# Designing a minibinder for an HK97 gp10 family phage protein

The target was an HK97 gp10 family phage protein from the Bacillus cereus group.

Target sequence: MFTVTTNARKIEQLFRRIATDMEDKGKELIQDVSKEGLRSAVKETPKDTGTLQRGWQLKPLRKVNGEIIGGYGNNVEYMMAVNYGWLAYGKGAFHTGYYMIEKSDAAMRVYSQKRMKKLIKEVIG

Starting minibinder: QPGLWVFLRFPPVDGYALLLTSVRNNDDDDDDDRRLLGAAPIFGDDDDDDEEVSERVFRRYRRRLRRQ

Co-folded model of the target and the binder:
Amino acid sequence: MFTVTTNARKIEQLFRRIATDMEDKGKELIQDVSKEGLRSAVKETPKDTGTLQRGWQLKPLRKVNGEIIGGYGNNVEYMMAVNYGWLAYGKGAFHTGYYMIEKSDAAMRVYSQKRMKKLIKEVIG
Amino acid sequence: QPGLWVFLRFPPVDGYALLLTSVRNNDDDDDDDRRLLGAAPIFGDDDDDDEEVSERVFRRYRRRLRRQ
Repeated sequence: MFTVTTNARKIEQLFRRIATDMEDKGKELIQDVSKEGLRSAVKETPKDTGTLQRGWQLKPLRKVNGEIIGGYGNNVEYMMAVNYGWLAYGKGAFHTGYYMIEKSDAAMRVYSQKRMKKLIKEVIG
Repeated sequence: QPGLWVFLRFPPVDGYALLLTSVRNNDDDDDDDRRLLGAAPIFGDDDDDDEEVSERVFRRYRRRLRRQ
């Protein structure tokens, strides 16, 4: 049987170039999707909570164990109560949460599907 | 203080081409980033410390909102 070692090396080099291009495009994808999540989270935040609205931030991109990590979030002191709900003084009524995280995640996931399709087309073709 | 974070990673674990998300009650800057991968939603977590902090923050937030 004749060896095809030379062709295998050329094919391997091609896949490495595709993998490198995928990494750069993956960083762009993560950044774009994270920004969409952030935009949606700010939109879902109650308007008269300026400190909470300003508390939304992007997570800086990091490469960890061959993976690109990004995201968004908010660590303002009362974020949990506004998102999930709290008791209002004077009435004894529970204030339903705004669910900014869940709503923004859902919107972001719809966007991410479109963005992933774009990335695949750019890499393949 | 605890917060809510959505984490995104690419490529997904196990070779899937899907974007994975998780929600955490903390953004930690230490060198071990394993907490960023596949973390369960905050309220699916059995960590009692998170519940205690949320209750304290909730009580303080209620007082602030009443005075808006």

Every structure and binding effect described here was computed, and none was measured.

## The binder's middle strands and their surroundings

The first design swapped binder Leu19 to Ile in the second strand, Phe43 to Tyr in a loop, and Phe58 to Gln and Arg60 to Asn in the helix. Predicted affinity was about the same as for the starting sequence, which remained the parent. Neither could be placed reliably on the target, so there were no trustworthy contacts to compare.

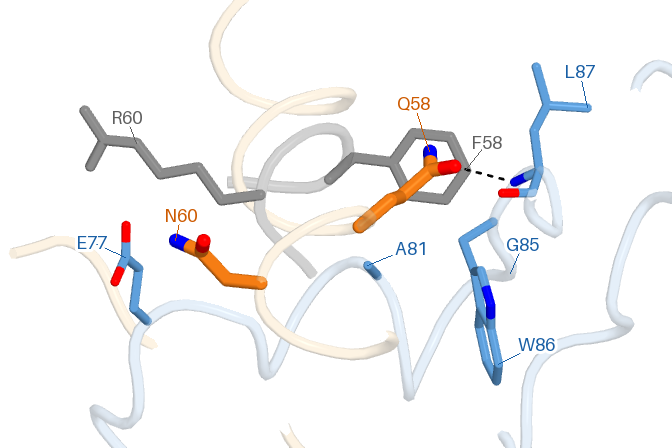
Binder Phe58 to Gln and Arg60 to Asn with target Glu77, Trp86 and Leu87; old side chains are gray, new ones orange and target residues blue. Throughout, dashed lines are the polar contacts of just the one model drawn; a bond that most other predictions lack is treated as absent in the text.

The next design combined Ala17 to Tyr and Leu19 to Ala in the second strand, Leu36 to Ala in the third, and Phe43 to Ala. It was expected to bind about as well as the parent. Adding an aromatic ring while trimming three hydrophobic side chains left the binder's position unresolved.

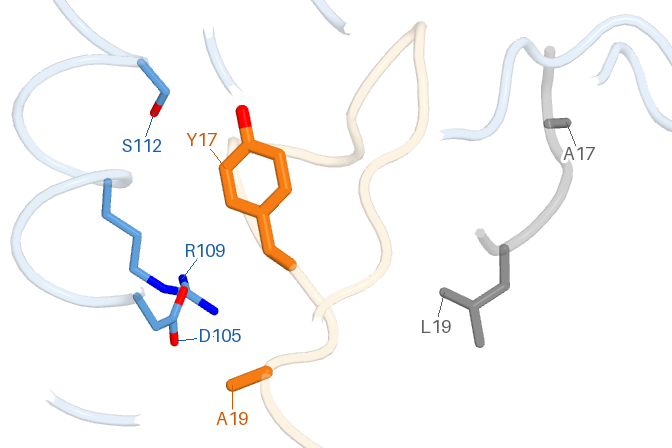
Binder Leu19 to Ala and Ala17 to Tyr with target Asp105, Arg109 and Ser112, the old binder overlaid on the new pose.

Leu19 to Asn, paired with Asp33 to Val in the binder's acidic loop, left predicted affinity essentially unchanged. A strand position became polar and a loop position hydrophobic, but no clear binding mode emerged.

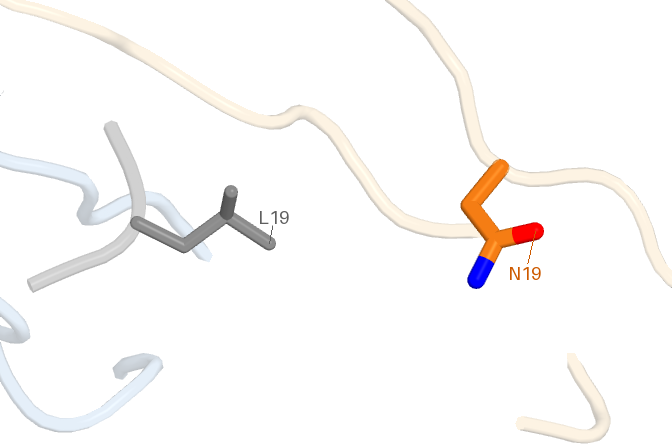
Binder Leu19 to Asn, the old binder overlaid on the new pose, with no target residue near enough to draw.

With two loop swaps, Asp30 to Tyr and Phe43 to Met, predicted affinity again held level. The design shed a negative charge and traded a rigid ring for a flexible side chain, without settling on a site.

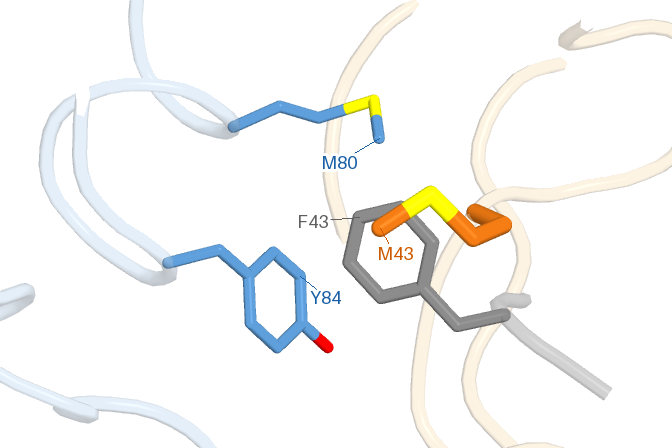
Binder Phe43 to Met with target Met80 and Tyr84.

## The binder's first strand

Phe7 to Gln in the first strand came with Ile42 to Tyr in a loop. This design was expected to be neither a stronger nor a weaker binder. Both swaps added hydrogen-bonding groups, but no dependable partners could be assigned to them.

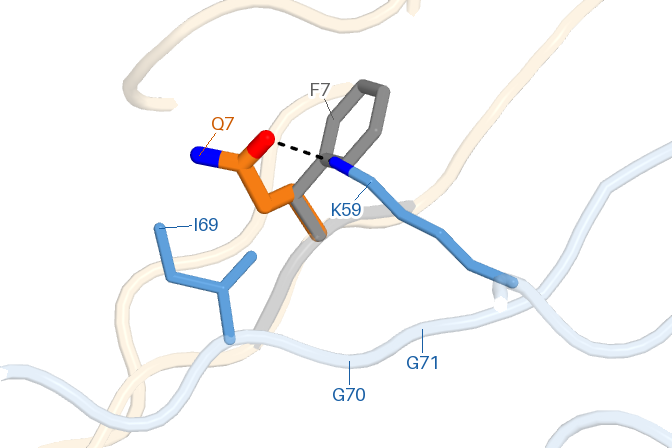
Binder Phe7 to Gln with target Lys59, Ile69, Gly70 and Gly71.

Another design rewrote a stretch of that strand: Val6 to Leu, Phe7 to Tyr, Leu8 to Arg and Arg9 to Tyr. Predicted affinity was lower, and the swaps were dropped. Side chains alternate between the faces of a strand, so moving the charge from position 9 to 8 may have spoiled a hydrophobic face. With both poses uncertain, contacts could not confirm that idea.

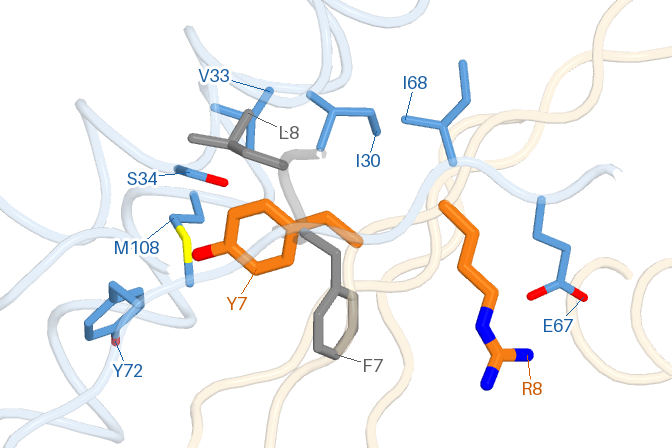
Binder Leu8 to Arg and Phe7 to Tyr with target Ile30, Val33, Tyr72 and Met108, the old binder overlaid on the new pose.

Swapping Leu4 to Tyr in the first strand and Leu37 to Tyr in the third made little difference to predicted affinity. The larger rings offered more surface to bury, yet the binder still lacked a defined place on the target.

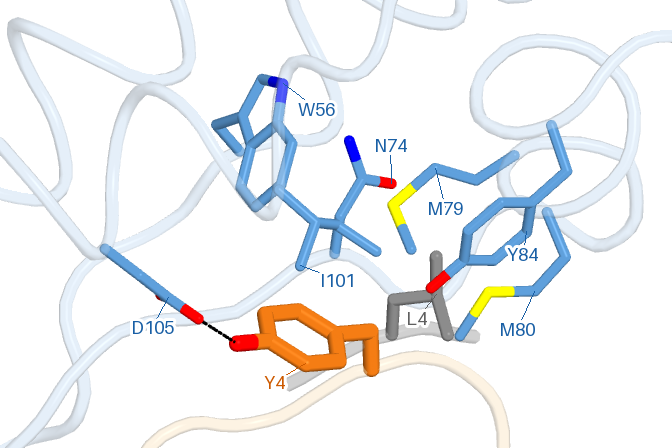
Binder Leu4 to Tyr with target Trp56, Asn74, Met79, Met80 and Ile101.

## The binder's helix, loops and chain ends

Near the end of the helix, Leu65 to Phe and Arg66 to Lys gave a design expected to bind much like the parent. One position stayed hydrophobic and the other positive, and the pose stayed doubtful.

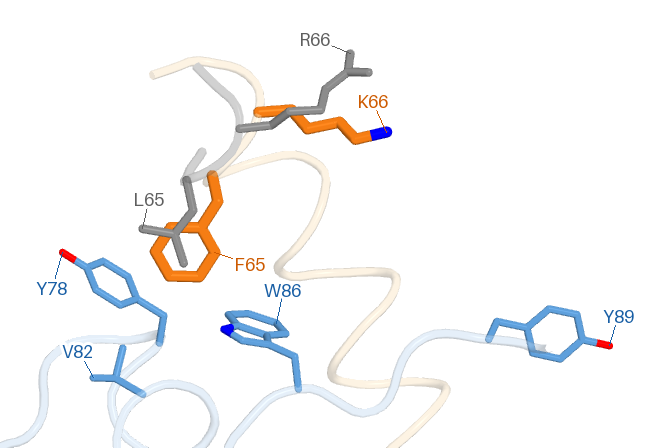
Binder Leu65 to Phe and Arg66 to Lys with target Tyr78, Val82, Trp86 and Tyr89.

Asp27 to Ile in the acidic loop and Arg63 to Glu in the helix also produced similar predicted affinity. The charges were redistributed, but no salt bridge to the target could be trusted before or after.

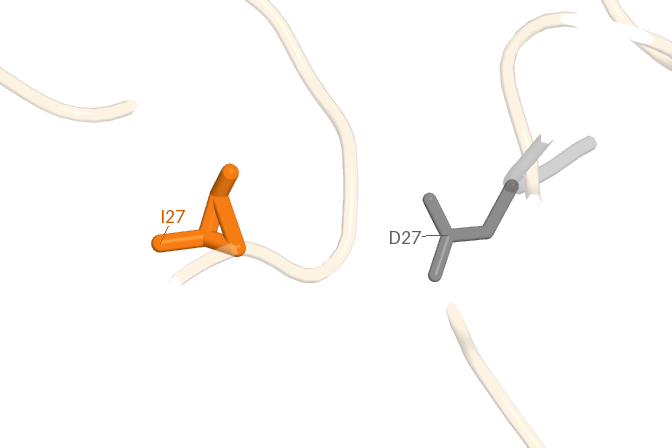
Binder Asp27 to Ile, the old binder overlaid on the new pose, with no target residue within drawing range.

For Phe43 to Leu with the helix swap Tyr61 to Ser, predicted affinity hardly moved. Losing two aromatic rings said little about their value while the binder's placement was unknown.

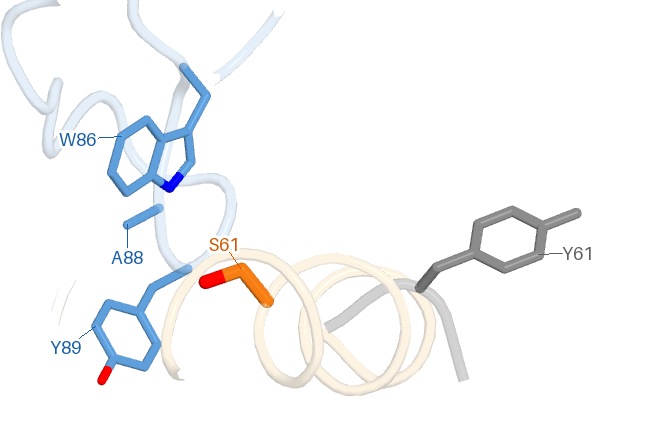
Binder Tyr61 to Ser with target Trp86, Ala88 and Tyr89, the old binder overlaid on the new pose.

At the N-terminus, one design swapped Gln1 to Tyr and Gly3 to Leu. It was expected to be a weaker binder and was set aside. Both swaps added bulk just ahead of the first strand, and losing glycine restricts the backbone, but no reliable contacts explained the decline.

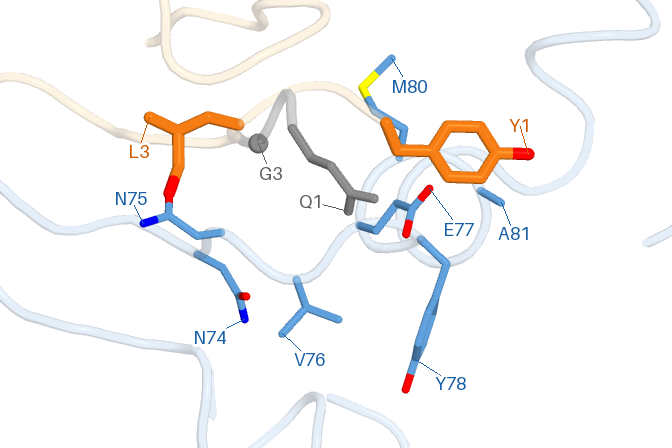
Binder Gly3 to Leu and Gln1 to Tyr with target Asn74, Asn75, Val76 and Met80.

Arg60 to Lys, Tyr61 to Pro and Arg63 to Ile in the helix were joined by Gln68 to Asn at the tail. Predicted affinity stayed close to the parent's. Proline usually disrupts a helix, though with no established interface there may have been little to lose.

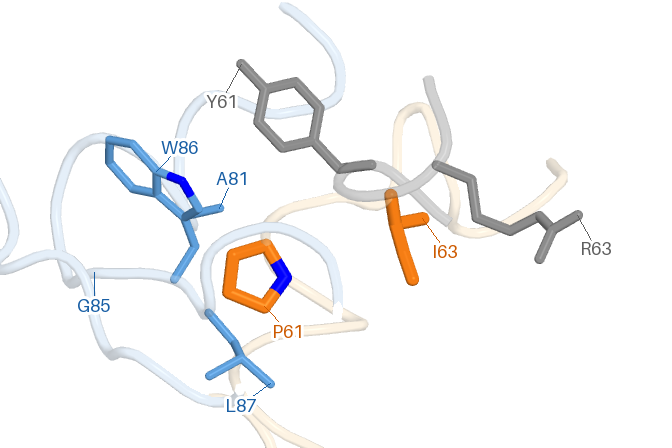
Binder Tyr61 to Pro and Arg63 to Ile with target Ala81, Trp86 and Leu87, the old binder overlaid on the new pose.

A more scattered design took Leu19 to Val and Leu37 to Arg in the strands, Ile42 to Glu in a loop and Phe58 to Leu in the helix. Its predicted affinity was comparable too. Two new charges did not resolve the pose, and the starting sequence was still the parent.

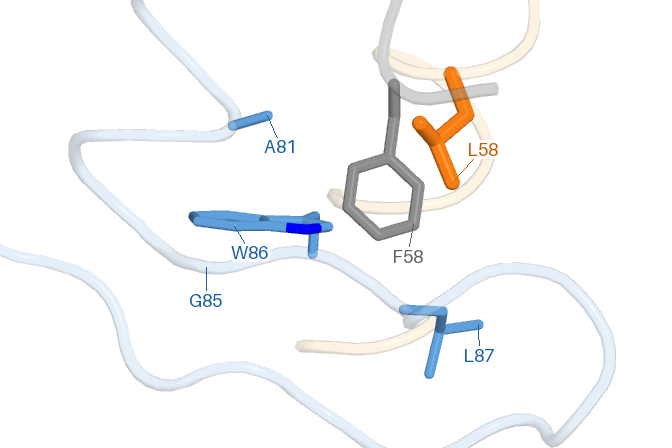
Binder Phe58 to Leu with target Ala81, Gly85, Trp86 and Leu87.

## The binder's first and third strands

Trp5 to Tyr in the first strand was paired with Gly38 to Val in the third. Predicted affinity was much higher, and this design became the parent. Where the old residues had no dependable contacts, binder Tyr5 now lay against target Gly73, Asn74 and Asn75, at the end of a strand. Binder Val38 nestled against Ser112, Gln113 and Met116 on a target helix.

Tyrosine keeps a flat ring but is smaller than tryptophan, which may suit that polar patch. Valine favors strands far more than glycine does and supplies a compact hydrophobic group, so it plausibly steadied the binder's sheet while covering target Met116. Neither swap was tried alone, so the credit belonged to the pair.

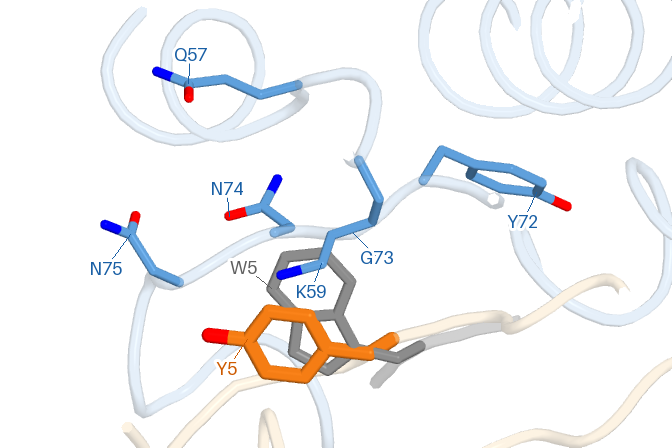
Binder Trp5 to Tyr with target Tyr72, Gly73, Asn74 and Asn75.

## The rim near target Met22 and Glu67

On this parent, Pro11 to Ala and Pro12 to Val at the end of the first strand were combined with Asp29 to Pro in the acidic loop and Ser54 to Val in the helix. The design was expected to be a stronger binder, and all four swaps were carried forward.

Locally, the contacts thinned. Binder Pro11 had rested on target Glu67, which Ala11 only grazed. Pro12 had leaned on target Gly66 and Glu67, whereas Val12 just brushed target Met22. Asp29's salt bridge to target Arg62 gave way to a faint touch from proline, and position 54 made no lasting contact either way.

Elsewhere, binder Val13 lost target Met22, but binder Leu4, Phe10 and Ala40 gained target Met80, Leu119 and Met116, respectively. Removing the adjacent prolines may have let the sheet settle more snugly onto these hydrophobic residues, although no single swap was isolated.

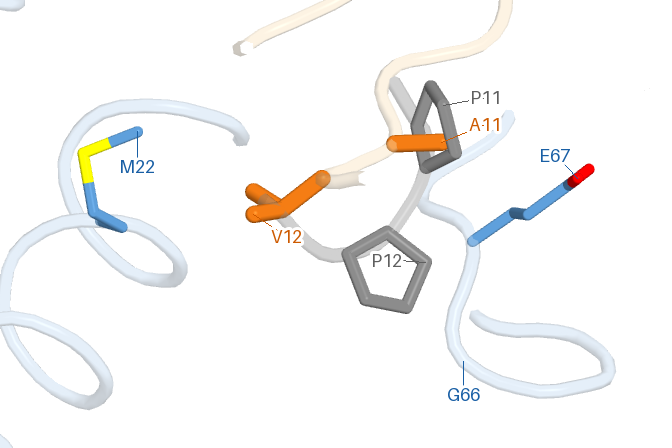
Binder Pro12 to Val and Pro11 to Ala with target Met22, Gly66 and Glu67.

The following design swapped Ala11 to Gln, Leu36 to Met and Pro41 to Glu in the strands, and Phe43 to His in the loop. Its predicted affinity was lower, so the parent was kept.

Some contacts grew. Binder Gln11 hydrogen-bonded to target Glu67, Met36 made a backbone hydrogen bond to target Arg109 where leucine had only skimmed it, and binder Leu19 reached target Leu29. Glu41, like the proline, hardly met target Ile120.

However, binder Phe43 had covered target Phe15, Ile18 and Ile124, while the more polar histidine kept only a glancing contact with Ile124. Binder Tyr61 also lost its hydrogen bond and packing with target Glu67, and binder Gln68 its hydrogen bond to target Asn65. These losses probably outweighed the gains. Earlier designs that changed Phe43 had shown no such cost, but their parent had no settled interface.

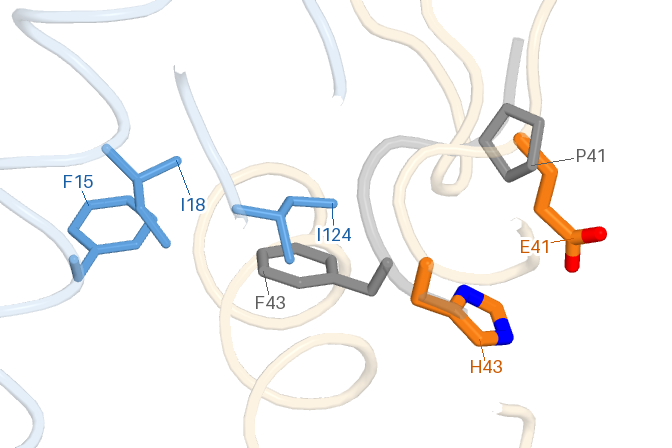
Binder Phe43 to His and Pro41 to Glu with target Phe15, Ile18 and Ile124.

## The whole interface

The best design carried Trp5 to Tyr, Pro11 to Ala, Pro12 to Val, Asp29 to Pro, Gly38 to Val and Ser54 to Val. Its predicted affinity was far higher than the start's, and its modelled interface was well defined.

Final sequence: QPGLYVFLRFAVVDGYALLLTSVRNNDDPDDDDRRLLVAAPIFGDDDDDDEEVVERVFRRYRRRLRRQ

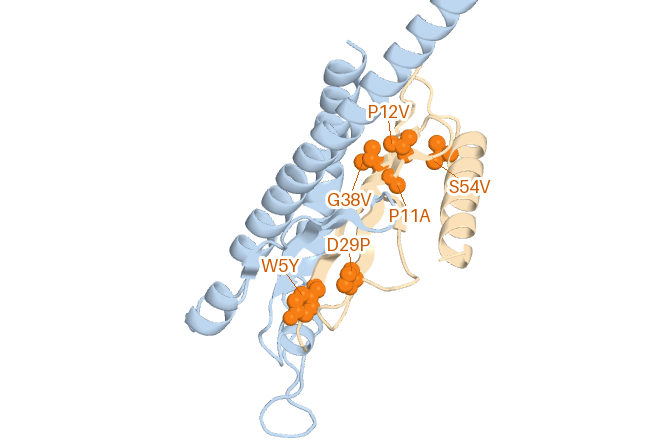
The final complex, with the target pale blue, the binder pale orange and side chains that differ from the start as orange spheres.

The predictions favored a binder that extended the target's sheet. Binder Leu4, Val6, Leu8 and Phe10 made backbone hydrogen bonds to target Asn74, Tyr72, Gly70 and Ile68, respectively. Their hydrophobic side chains met the target's helices: Leu4 at Met79 and Met80, Val6 at Ile101, Leu8 at Val33 and Met108, and Phe10 among Met22, Leu29, Ile30, Met116 and Leu119.

Around this strand, the models favored binder Tyr5 together with Val38, small Ala17 and Ala40 against target Met116, and hydrophobic Ile42 and Phe43 over the patch around target Ile124. At the rim, salt bridges joined binder Arg9 and Arg34 to target Glu67, binder Asp27 to target Lys59, and binder Arg35 to target Asp105, although Arg35 also sat near the like-charged target Arg109.

Because the swaps came in groups, the cautions were inferences. The predictions leaned against a charge on the first strand's hydrophobic face, extra bulk at binder positions 1 and 3, prolines at 11 and 12, and giving up hydrophobic coverage at 43 in exchange for hydrogen bonds at the rim.